# Optimizing a nanobody against the ArnR1-like winged helix-turn-helix domain

The most distinctive feature of this site was an arginine on a β-strand of the target, a positive charge set beside a greasy patch of leucine and glycine. The target was the ArnR1-like winged helix-turn-helix domain-containing protein, and the binder was a nanobody. No laboratory measurements were used: structures and binding outcomes alike are computational predictions.

Target sequence: MDWDKYGFVSASKYRKKVVLALQKKPKTPKEIEEEVGYHLSHVSNTLGELSDEGIVRCLTEKRSKGRVYGLTKLGEEIAQQLVK

Starting binder sequence: QVQLVETGGGLVQPGGSLRLSCTASGFEKIDPFPTWYRQAPGKQRELVAVIMIDSNGTNYTDSVRGRFTISRDNTKNMVYLQMNSLKPEDTAVYYCNVGSSDSWGQGTQVTVSS

Backbone model:
């Protein structure tokens, strides 16, 4: 477990909610927005932050419409710790 | 090293069904979501379906939702795509991938034509 990255996620309500939303299945930013209720721009920015840290990854080709994100292995470990 | 072999493509009439198979070794070592993509001539490769290994949660591109089903057999390192109610617009070469690899197999051709 990377506790620095766990702390990065757990320190933000946005990052926590996005990570937990992706624990169930890969999702588009719109699907995350509908589940967690944050503006799409906040969801997209949060996904960018999480991607930069290796917690999520975009599964769609560059410039594809309807981008789908999934948790990496690190992201799954963090999500499991968050729900303890 | 991820190795990917796609099979099961063919020529079918509209409304028909096909089941694609992917043998993938090492995909659980990279990231937890085996994925099917497709590419029609002159178009960009696009996501079709994805499955998370741990939760078996799935997602699909809108044009195939309700018609295609991704599944896996982790005892055989196999990933499947059941394609029902096929349409001419589904004509493409289908590829499987584990999402983090820039290595691609040759794919399997699916042609939907009367």
């Amino acid at each position: 477990m990377d506790w620095d990255k766990y702390g990065f996620v757990s320190a933000s309500k946005y990052r926590k909610k996005v990570v937990l939303a992706l624990q169930k299945k890969p999702k588009t930013p719109k699907e995350i927005e509908e589940e967690v209720g944050y503006h799409l721009s906040h969801v997209s920015n949060t996904l960018g932050e999480l991607s930069d840290e290796g917690i999520v990854r975009c599964l769609t080709e560059k410039r594809s419409k309807g981008r789908v994100y999934g948790l990496t292995k690190l992201g799954e470990e963090i999500a499991q710790q968050l729900v303890k | 090293q991820v190795q990917l072999v796609e099979t099961g493509g063919g020529l079918v009439q509209p409304g028909g069904s096909l089941r694609l198979s992917c043998t993938a070794s090492g995909f659980e070592k990279i990231d937890p979501f085996p994925t099917w993509y497709r590419q029609a001539p002159g178009k960009q490769r696009e996501l079709v379906a994805v499955i998370m290994i741990d939760s078996n949660g799935t997602n699909y591109t809108d044009s195939v939702r309700g018609r295609f089903t991704i599944s896996r057999d982790n005892t055989k390192n196999m990933v499947y795509l059941q394609m029902n109610s096929l349409k001419p617009e589904d004509t493409a070469v289908y590829y499987c991938n584990v999402g983090s690899s820039d290595s691609w197999g040759q794919g399997t051709q699916v042609t939907v034509s009367s």

Residues are numbered sequentially along each chain, not by an antibody scheme. The arginine is R57 of the target. In the starting model, binder D31 formed a salt bridge with it, while F33 and M52 of the binder covered nearby nonpolar surface. Each step below was compared with the running best, which at first was the starting design.

## Step 1: D31T and S55Y

Two binder changes were made together. D31, in CDR1, packed against target R57 and formed a salt bridge with it. S55, in CDR2, hydrogen-bonded through its side chain to the backbone of target K24. Once the D31T and S55Y variant was considered, binding to the target was expected to decrease sharply relative to the running best. The model could not place either new residue reliably, so no new contacts can be read. Threonine has no charge to offer R57, but the pair does not show which change did the harm. The starting design was kept.

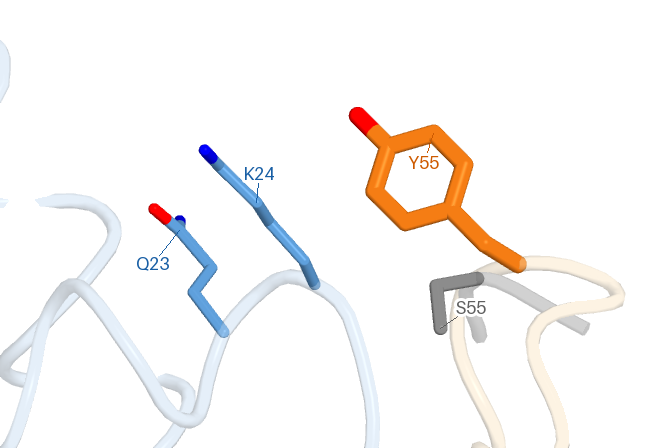
S55Y laid onto the earlier design's pose near target residues Q23 and K24, with the old side chain in gray, the new one in orange and the target's residues in blue. Here and below, any dashes link polar atoms that lie close in one sampled model; a bond that most other predictions lack is treated as absent in the text.

## Step 2: S55Y

Here S55Y was made alone, again replacing the small CDR2 serine whose side chain reached the backbone of target K24. In comparison to the running best, the binder carrying S55Y showed a large predicted loss of affinity for the target. Y55 had no dependable placement. The likely reason is size, since tyrosine is far bulkier than serine. S55 stayed.

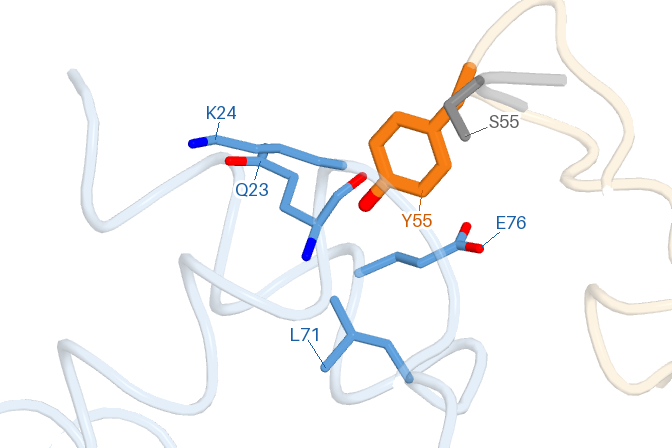
S55Y near target residues Q23, K24, L71 and E76.

## Step 3: F33Y

F33, in CDR1, packed on target residues L59, G70 and L71. The change to tyrosine kept the aromatic ring and added a hydroxyl. For variant F33Y, predicted affinity increased relative to the running best. Y33 kept all three contacts, added P26, and hydrogen-bonded through its side chain to the backbone of L71. Elsewhere, D31 no longer packed on R57, nor P32 on E76. The added polar group probably helped by finding a partner at the edge of a nonpolar patch. F33Y was carried forward.

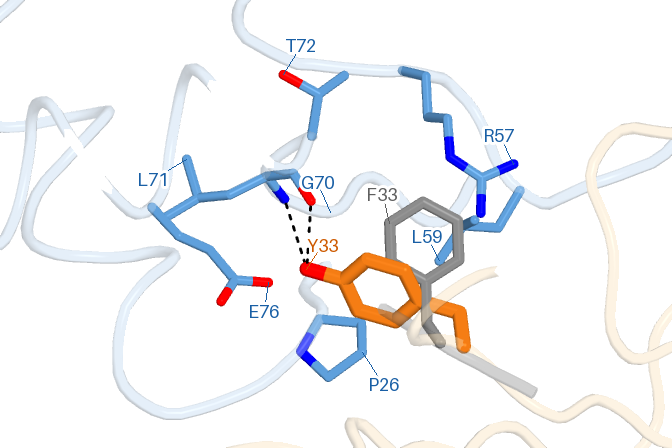
F33Y near target residues P26, R57, L59, G70, L71, T72 and E76.

## Step 4: Y33W

The same position was changed again, from tyrosine to the larger tryptophan. Y33 packed on target residues P26, L59, G70 and L71 and hydrogen-bonded to the backbone of L71. The likely effect of Y33W, as modelled, was that binding got much weaker. W33 still hydrogen-bonded to the L71 backbone and packed on L59 and G70, but it exchanged P26 for R57. Binder residues L47 and V50 even gained contacts, with V68 and L59. The contact list therefore does not account for the size of the loss; the bulk of tryptophan is a possible cause. Y33 was retained.

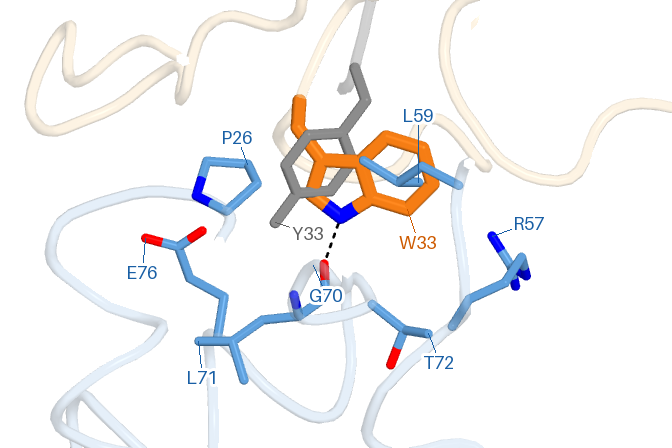
Y33W near target residues P26, R57, L59, G70, L71, T72 and E76.

## Step 5: I53P and D54R

Two neighbors in CDR2 were changed. I53 had no steady contact with the target, while D54 packed on target E76, placing two negative charges close together. Judged against the running best, the I53P and D54R variant's predicted hold on the target was much firmer. R54 formed a salt bridge with E76 and also packed on K73, while P53 only grazed E76. Y33 lost its contacts with L71, and the D31 salt bridge to R57 gave way to a hydrogen bond from the D31 backbone. Replacing repulsion with attraction at E76 is the natural inference, although the contribution of I53P was not separated. Both changes were carried forward.

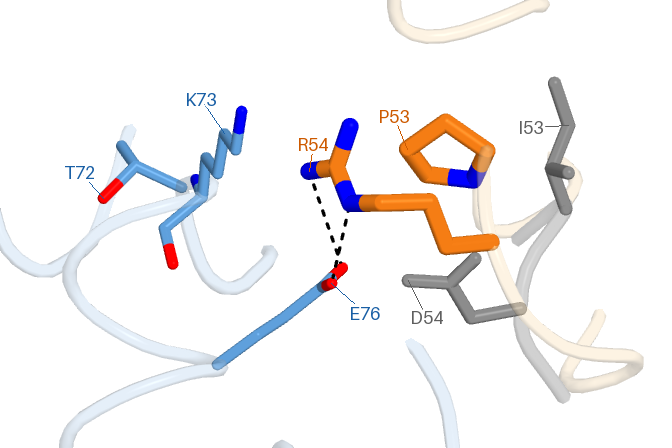
D54R and I53P near target residues T72, K73 and E76.

## Step 6: T58P

T58, in CDR2, made only slight contact with target residues K25 and P26. It was replaced by proline. The modelled interaction between the target and the T58P variant suffered badly. No trustworthy position for P58 emerged. Proline is rigid and lacks a backbone NH, so it may have disturbed the loop, a larger matter than the few contacts T58 made itself. T58 remained.

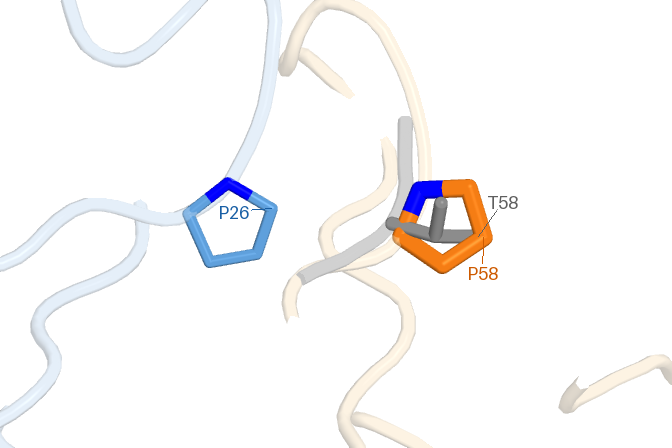
T58P laid onto the earlier design's pose near target residue P26.

## Step 7: Y33W and M52L

Tryptophan was tried at position 33 again, now with a second change in CDR2. Y33 packed on target residues P26, R57, L59 and G70, and M52 on K25 and P26. Once the Y33W and M52L variant was considered, binding was expected to decrease sharply relative to the running best. Neither new side chain could be positioned with confidence. The result agrees with the earlier Y33W loss, so the larger ring may again be at fault, but M52L cannot be judged from this pair. Neither change was kept.

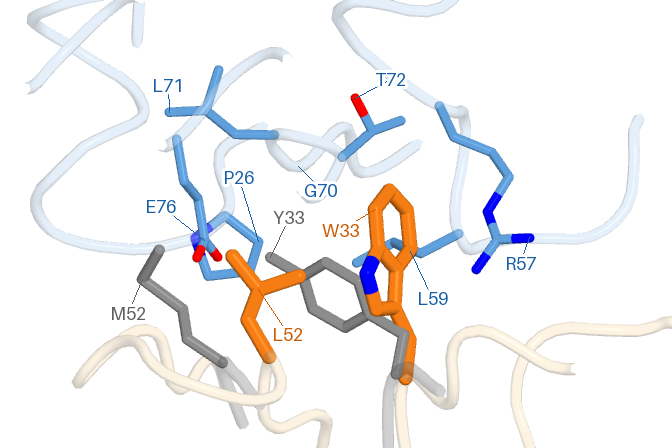
Y33W and M52L near target residues P26, R57, L59, G70, L71, T72 and E76.

## Step 8: Y33F and V50I

Y33F removed the hydroxyl from the CDR1 tyrosine, which packed on target residues P26, R57, L59 and G70. V50I enlarged a CDR2 side chain that packed on P26. In comparison to the running best, the binder carrying Y33F and V50I showed a large predicted loss of affinity for the target. F33 lost P26 but kept the other three contacts, and I50 gained L59. Binder Q44 newly packed on R63, while R54 no longer packed on K73. These modest shifts do not explain so large a drop, nor do they divide it between the two changes. The running best was unchanged.

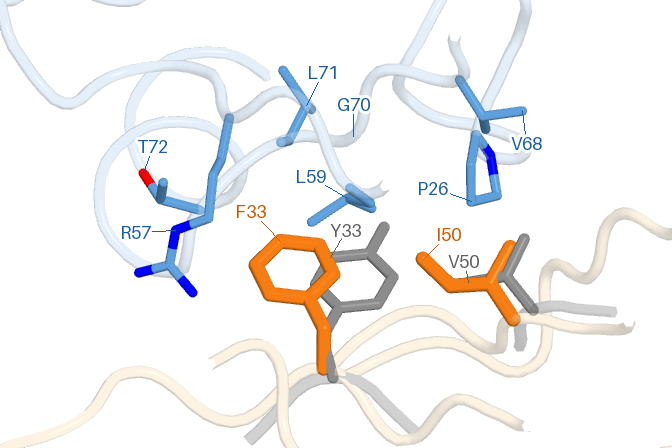
Y33F and V50I near target residues P26, R57, L59, V68, G70, L71 and T72.

## Step 9: Y33R and V98G

Y33, with the same four packing contacts, was changed to arginine. V98, in CDR3, touched target R57 only lightly and was changed to glycine. For variant Y33R and V98G, predicted affinity decreased greatly relative to the running best. The model gave no reliable placement for either residue. An arginine at position 33 would bring positive charge toward target R57, a plausible source of repulsion, but V98G may have contributed. Y33 and V98 were retained.

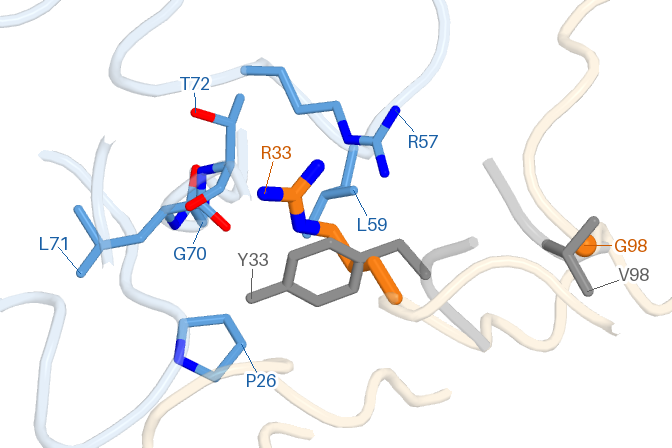
Y33R and V98G laid onto the earlier design's pose near target residues P26, R57, L59, G70, L71 and T72.

## Step 10: D31S and R54M

Both changes removed a charge. The D31 backbone hydrogen-bonded to target R57, and its side chain to the backbone of K73. R54 packed on K73 and E76 and formed a salt bridge with E76. The likely effect of D31S and R54M, as computed, was that binding got much weaker. S31 lost steady contact with the target. M54 still packed on K73 and E76, with a backbone hydrogen bond to E76, but it could not replace the salt bridge. Lost charge pairing is the probable reason, with the two changes unseparated. D31 and R54 stayed.

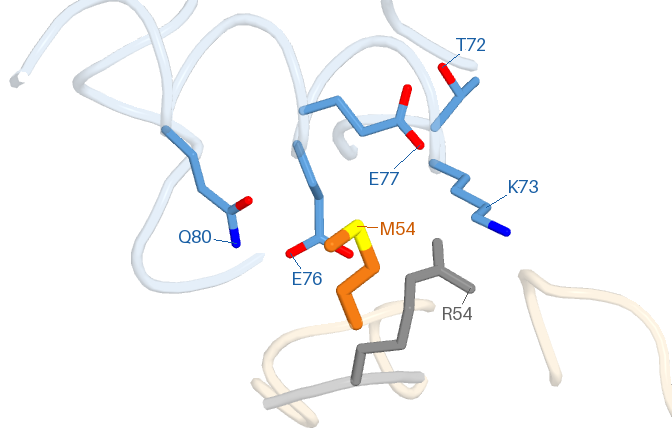
R54M near target residues T72, K73, E76, E77 and Q80.

## Step 11: M52F and R54N

M52 packed on target residues K25 and P26, and R54 held its salt bridge with E76. They were changed to phenylalanine and asparagine. Judged against the running best, the M52F and R54N variant's predicted hold on the target was much looser. Neither new residue had a settled position. Asparagine is neutral and cannot form the salt bridge to E76, which may explain part of the loss; the effect of M52F remains unknown. Both original residues were kept.

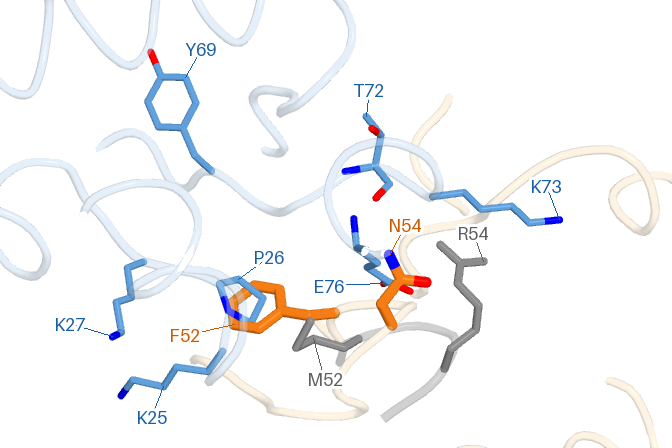
M52F and R54N laid onto the earlier design's pose near target residues K25, P26, K27, Y69, T72, K73 and E76.

## Step 12: T58I and G99V

T58 lightly touched target residues K25 and P26, and G99, in CDR3, lightly touched R57. Both were changed to branched nonpolar residues. The modelled interaction between the target and the T58I and G99V variant suffered badly. No contacts could be read with confidence for I58 or V99. The added bulk may have been poorly tolerated, but the pair does not say where. Neither change was carried forward.

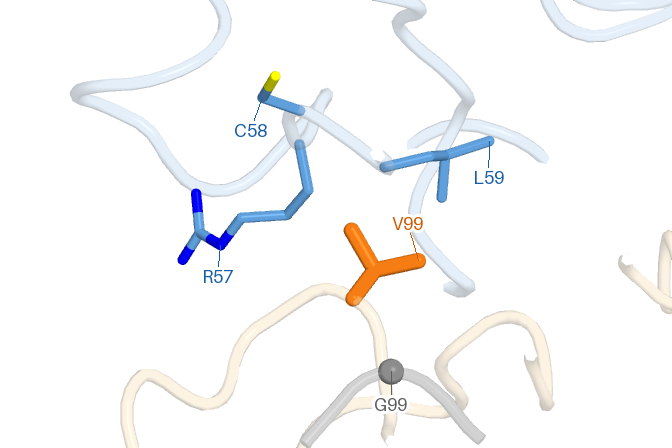
G99V near target residues R57, C58 and L59.

## Step 13: M52S and G57Y

M52 packed on target residues K25 and P26, while G57, also in CDR2, brushed K24, K25 and P26. The first was cut back to serine and the second enlarged to tyrosine. Once the M52S and G57Y variant was considered, binding was expected to decrease sharply relative to the running best. S52 kept only P26, and Y57 packed on P26 and V68. The binder also settled in a different pose, so the contacts cannot be compared one for one. A large side chain in place of glycine may have forced that shift. M52 and G57 remained.

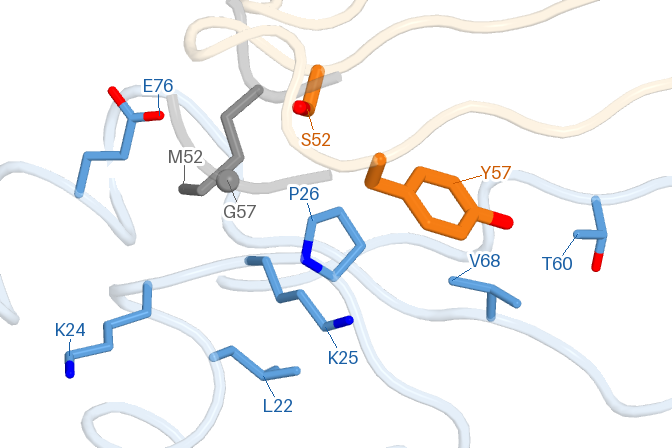
M52S and G57Y near target residues L22, K24, K25, P26, T60, V68 and E76.

## Step 14: G57A

G57 was next changed alone, to alanine, the smallest step up from glycine. It had only brushed target residues K24, K25 and P26. In comparison to the running best, the binder carrying G57A showed a large predicted loss of affinity for the target. A57 packed on K25, and binder N59 newly packed on P26. The contacts thus improved slightly while the prediction fell, and they do not explain the result. G57 was kept.

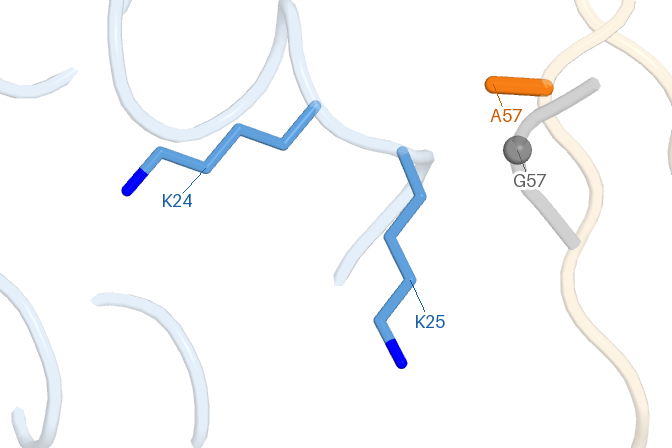
G57A near target residues K24 and K25.

## Step 15: P34M and S100N

P34, in CDR1, and S100, in CDR3, both lacked steady contact with the target. For variant P34M and S100N, predicted affinity increased relative to the running best. M34 still made no steady contact, and N100 only skimmed E61. The clearer differences lay elsewhere: D31 regained its salt bridge with R57, and the side chains of Y33 and Y37 hydrogen-bonded to the backbones of L59 and E61. Y33 meanwhile gave up packing on P26 and G70. The benefit was probably indirect, and neither change can claim it alone. Both were carried forward.

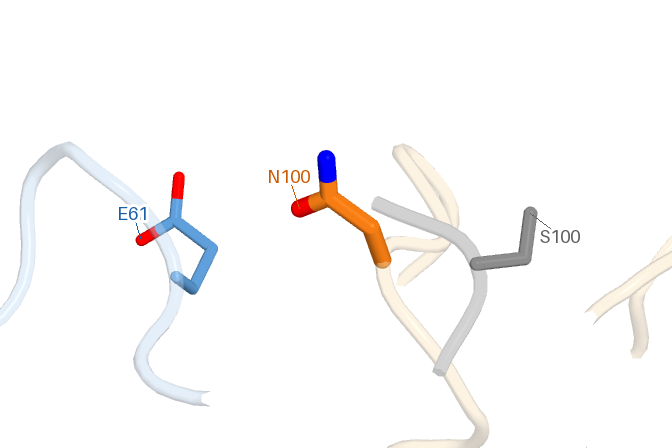
S100N near target residue E61.

## Step 16: M52S

In the new running best, M52 packed on target residues P26, L59 and G70. It was changed alone to serine. The likely effect of M52S, as predicted, was that binding got weaker. S52 only grazed P26. Y33 regained packing on P26, but its side-chain hydrogen bond moved from the L59 backbone to that of L71. N59 lost its packing on P26, and binder D102 came close to the like charge of E61. Serine is small and polar, so lost nonpolar contact is the likely reason. M52 stayed.

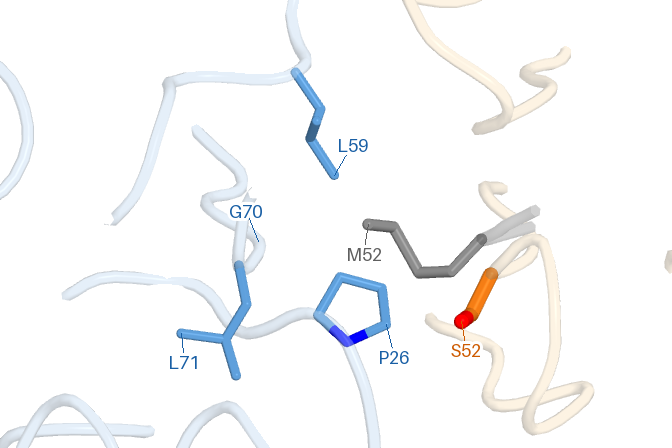
M52S near target residues P26, L59, G70 and L71.

## Step 17: I30S and M52S

M52S was repeated together with I30S, a CDR1 change at a position with no steady target contact. M52 again began packed on P26, L59 and G70. Judged against the running best, the I30S and M52S variant's predicted hold on the target was looser. S30 made no steady contact, and S52 again only grazed P26. Y33 packed on P26 and G70, yet this did not offset the loss. The smaller, polar serine at position 52 is again the likely reason, with no clear sign of an effect from I30S. Neither change was kept.

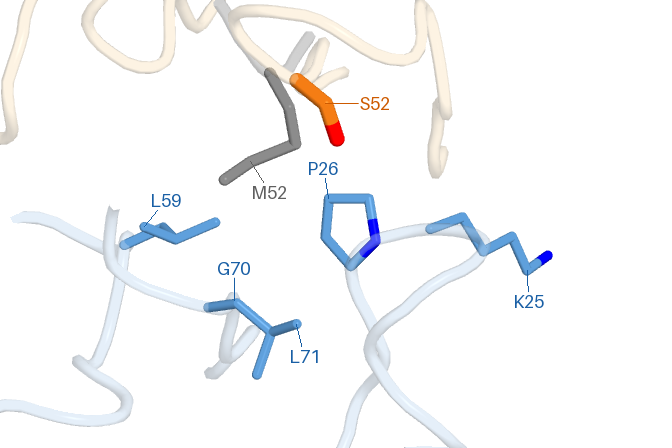
M52S near target residues K25, P26, L59, G70 and L71.

## The final design

The overall best was the design reached with P34M and S100N, which also carried F33Y, I53P and D54R. Its predicted binding was far better than that of the starting design, and its modelled interface was confident.

Final binder sequence: QVQLVETGGGLVQPGGSLRLSCTASGFEKIDPYMTWYRQAPGKQRELVAVIMPRSNGTNYTDSVRGRFTISRDNTKNMVYLQMNSLKPEDTAVYYCNVGNSDSWGQGTQVTVSS

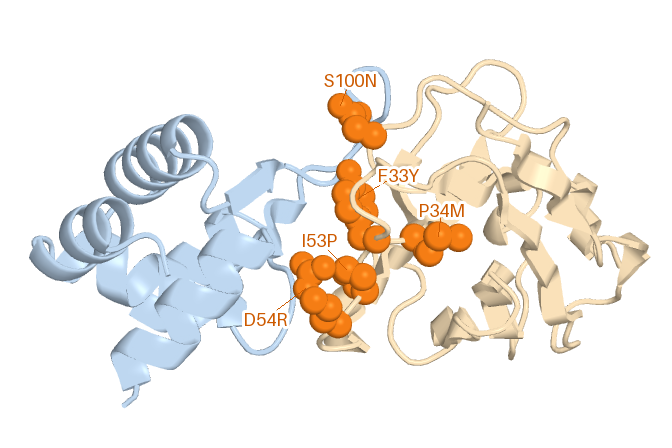
The whole final complex, with the target in pale blue, the binder in pale orange and the side chains that differ from the start shown as orange spheres.

## What this target wants from a binder

The predictions favor tyrosine at binder position 33, beside target L59: an aromatic ring with a polar end. Tryptophan lost heavily when tried alone, while phenylalanine and arginine failed only alongside other changes. At position 52, they favor a long nonpolar side chain over P26, L59 and G70. Serine was worse there by itself, whereas leucine and phenylalanine were never isolated.

Charge should complement the target. A positive residue at position 54 suits E76, and a negative one at position 31 suits R57. Support for both is consistent but comes from paired changes. Framework residue R45 adds a modelled salt bridge with E61, and Y37 and Q44 hydrogen-bond to the target's backbone nearby.

The predictions also advise leaving the tight parts of CDR2 alone. S55 did not tolerate tyrosine, T58 did not tolerate proline, and G57 did not tolerate even alanine, although these residues made few contacts. A light touch on the target is therefore no sign that a position is free to change. Conversely, the gain with P34M and S100N suggests that residues outside the main contacts can still matter, by a route the contacts do not reveal.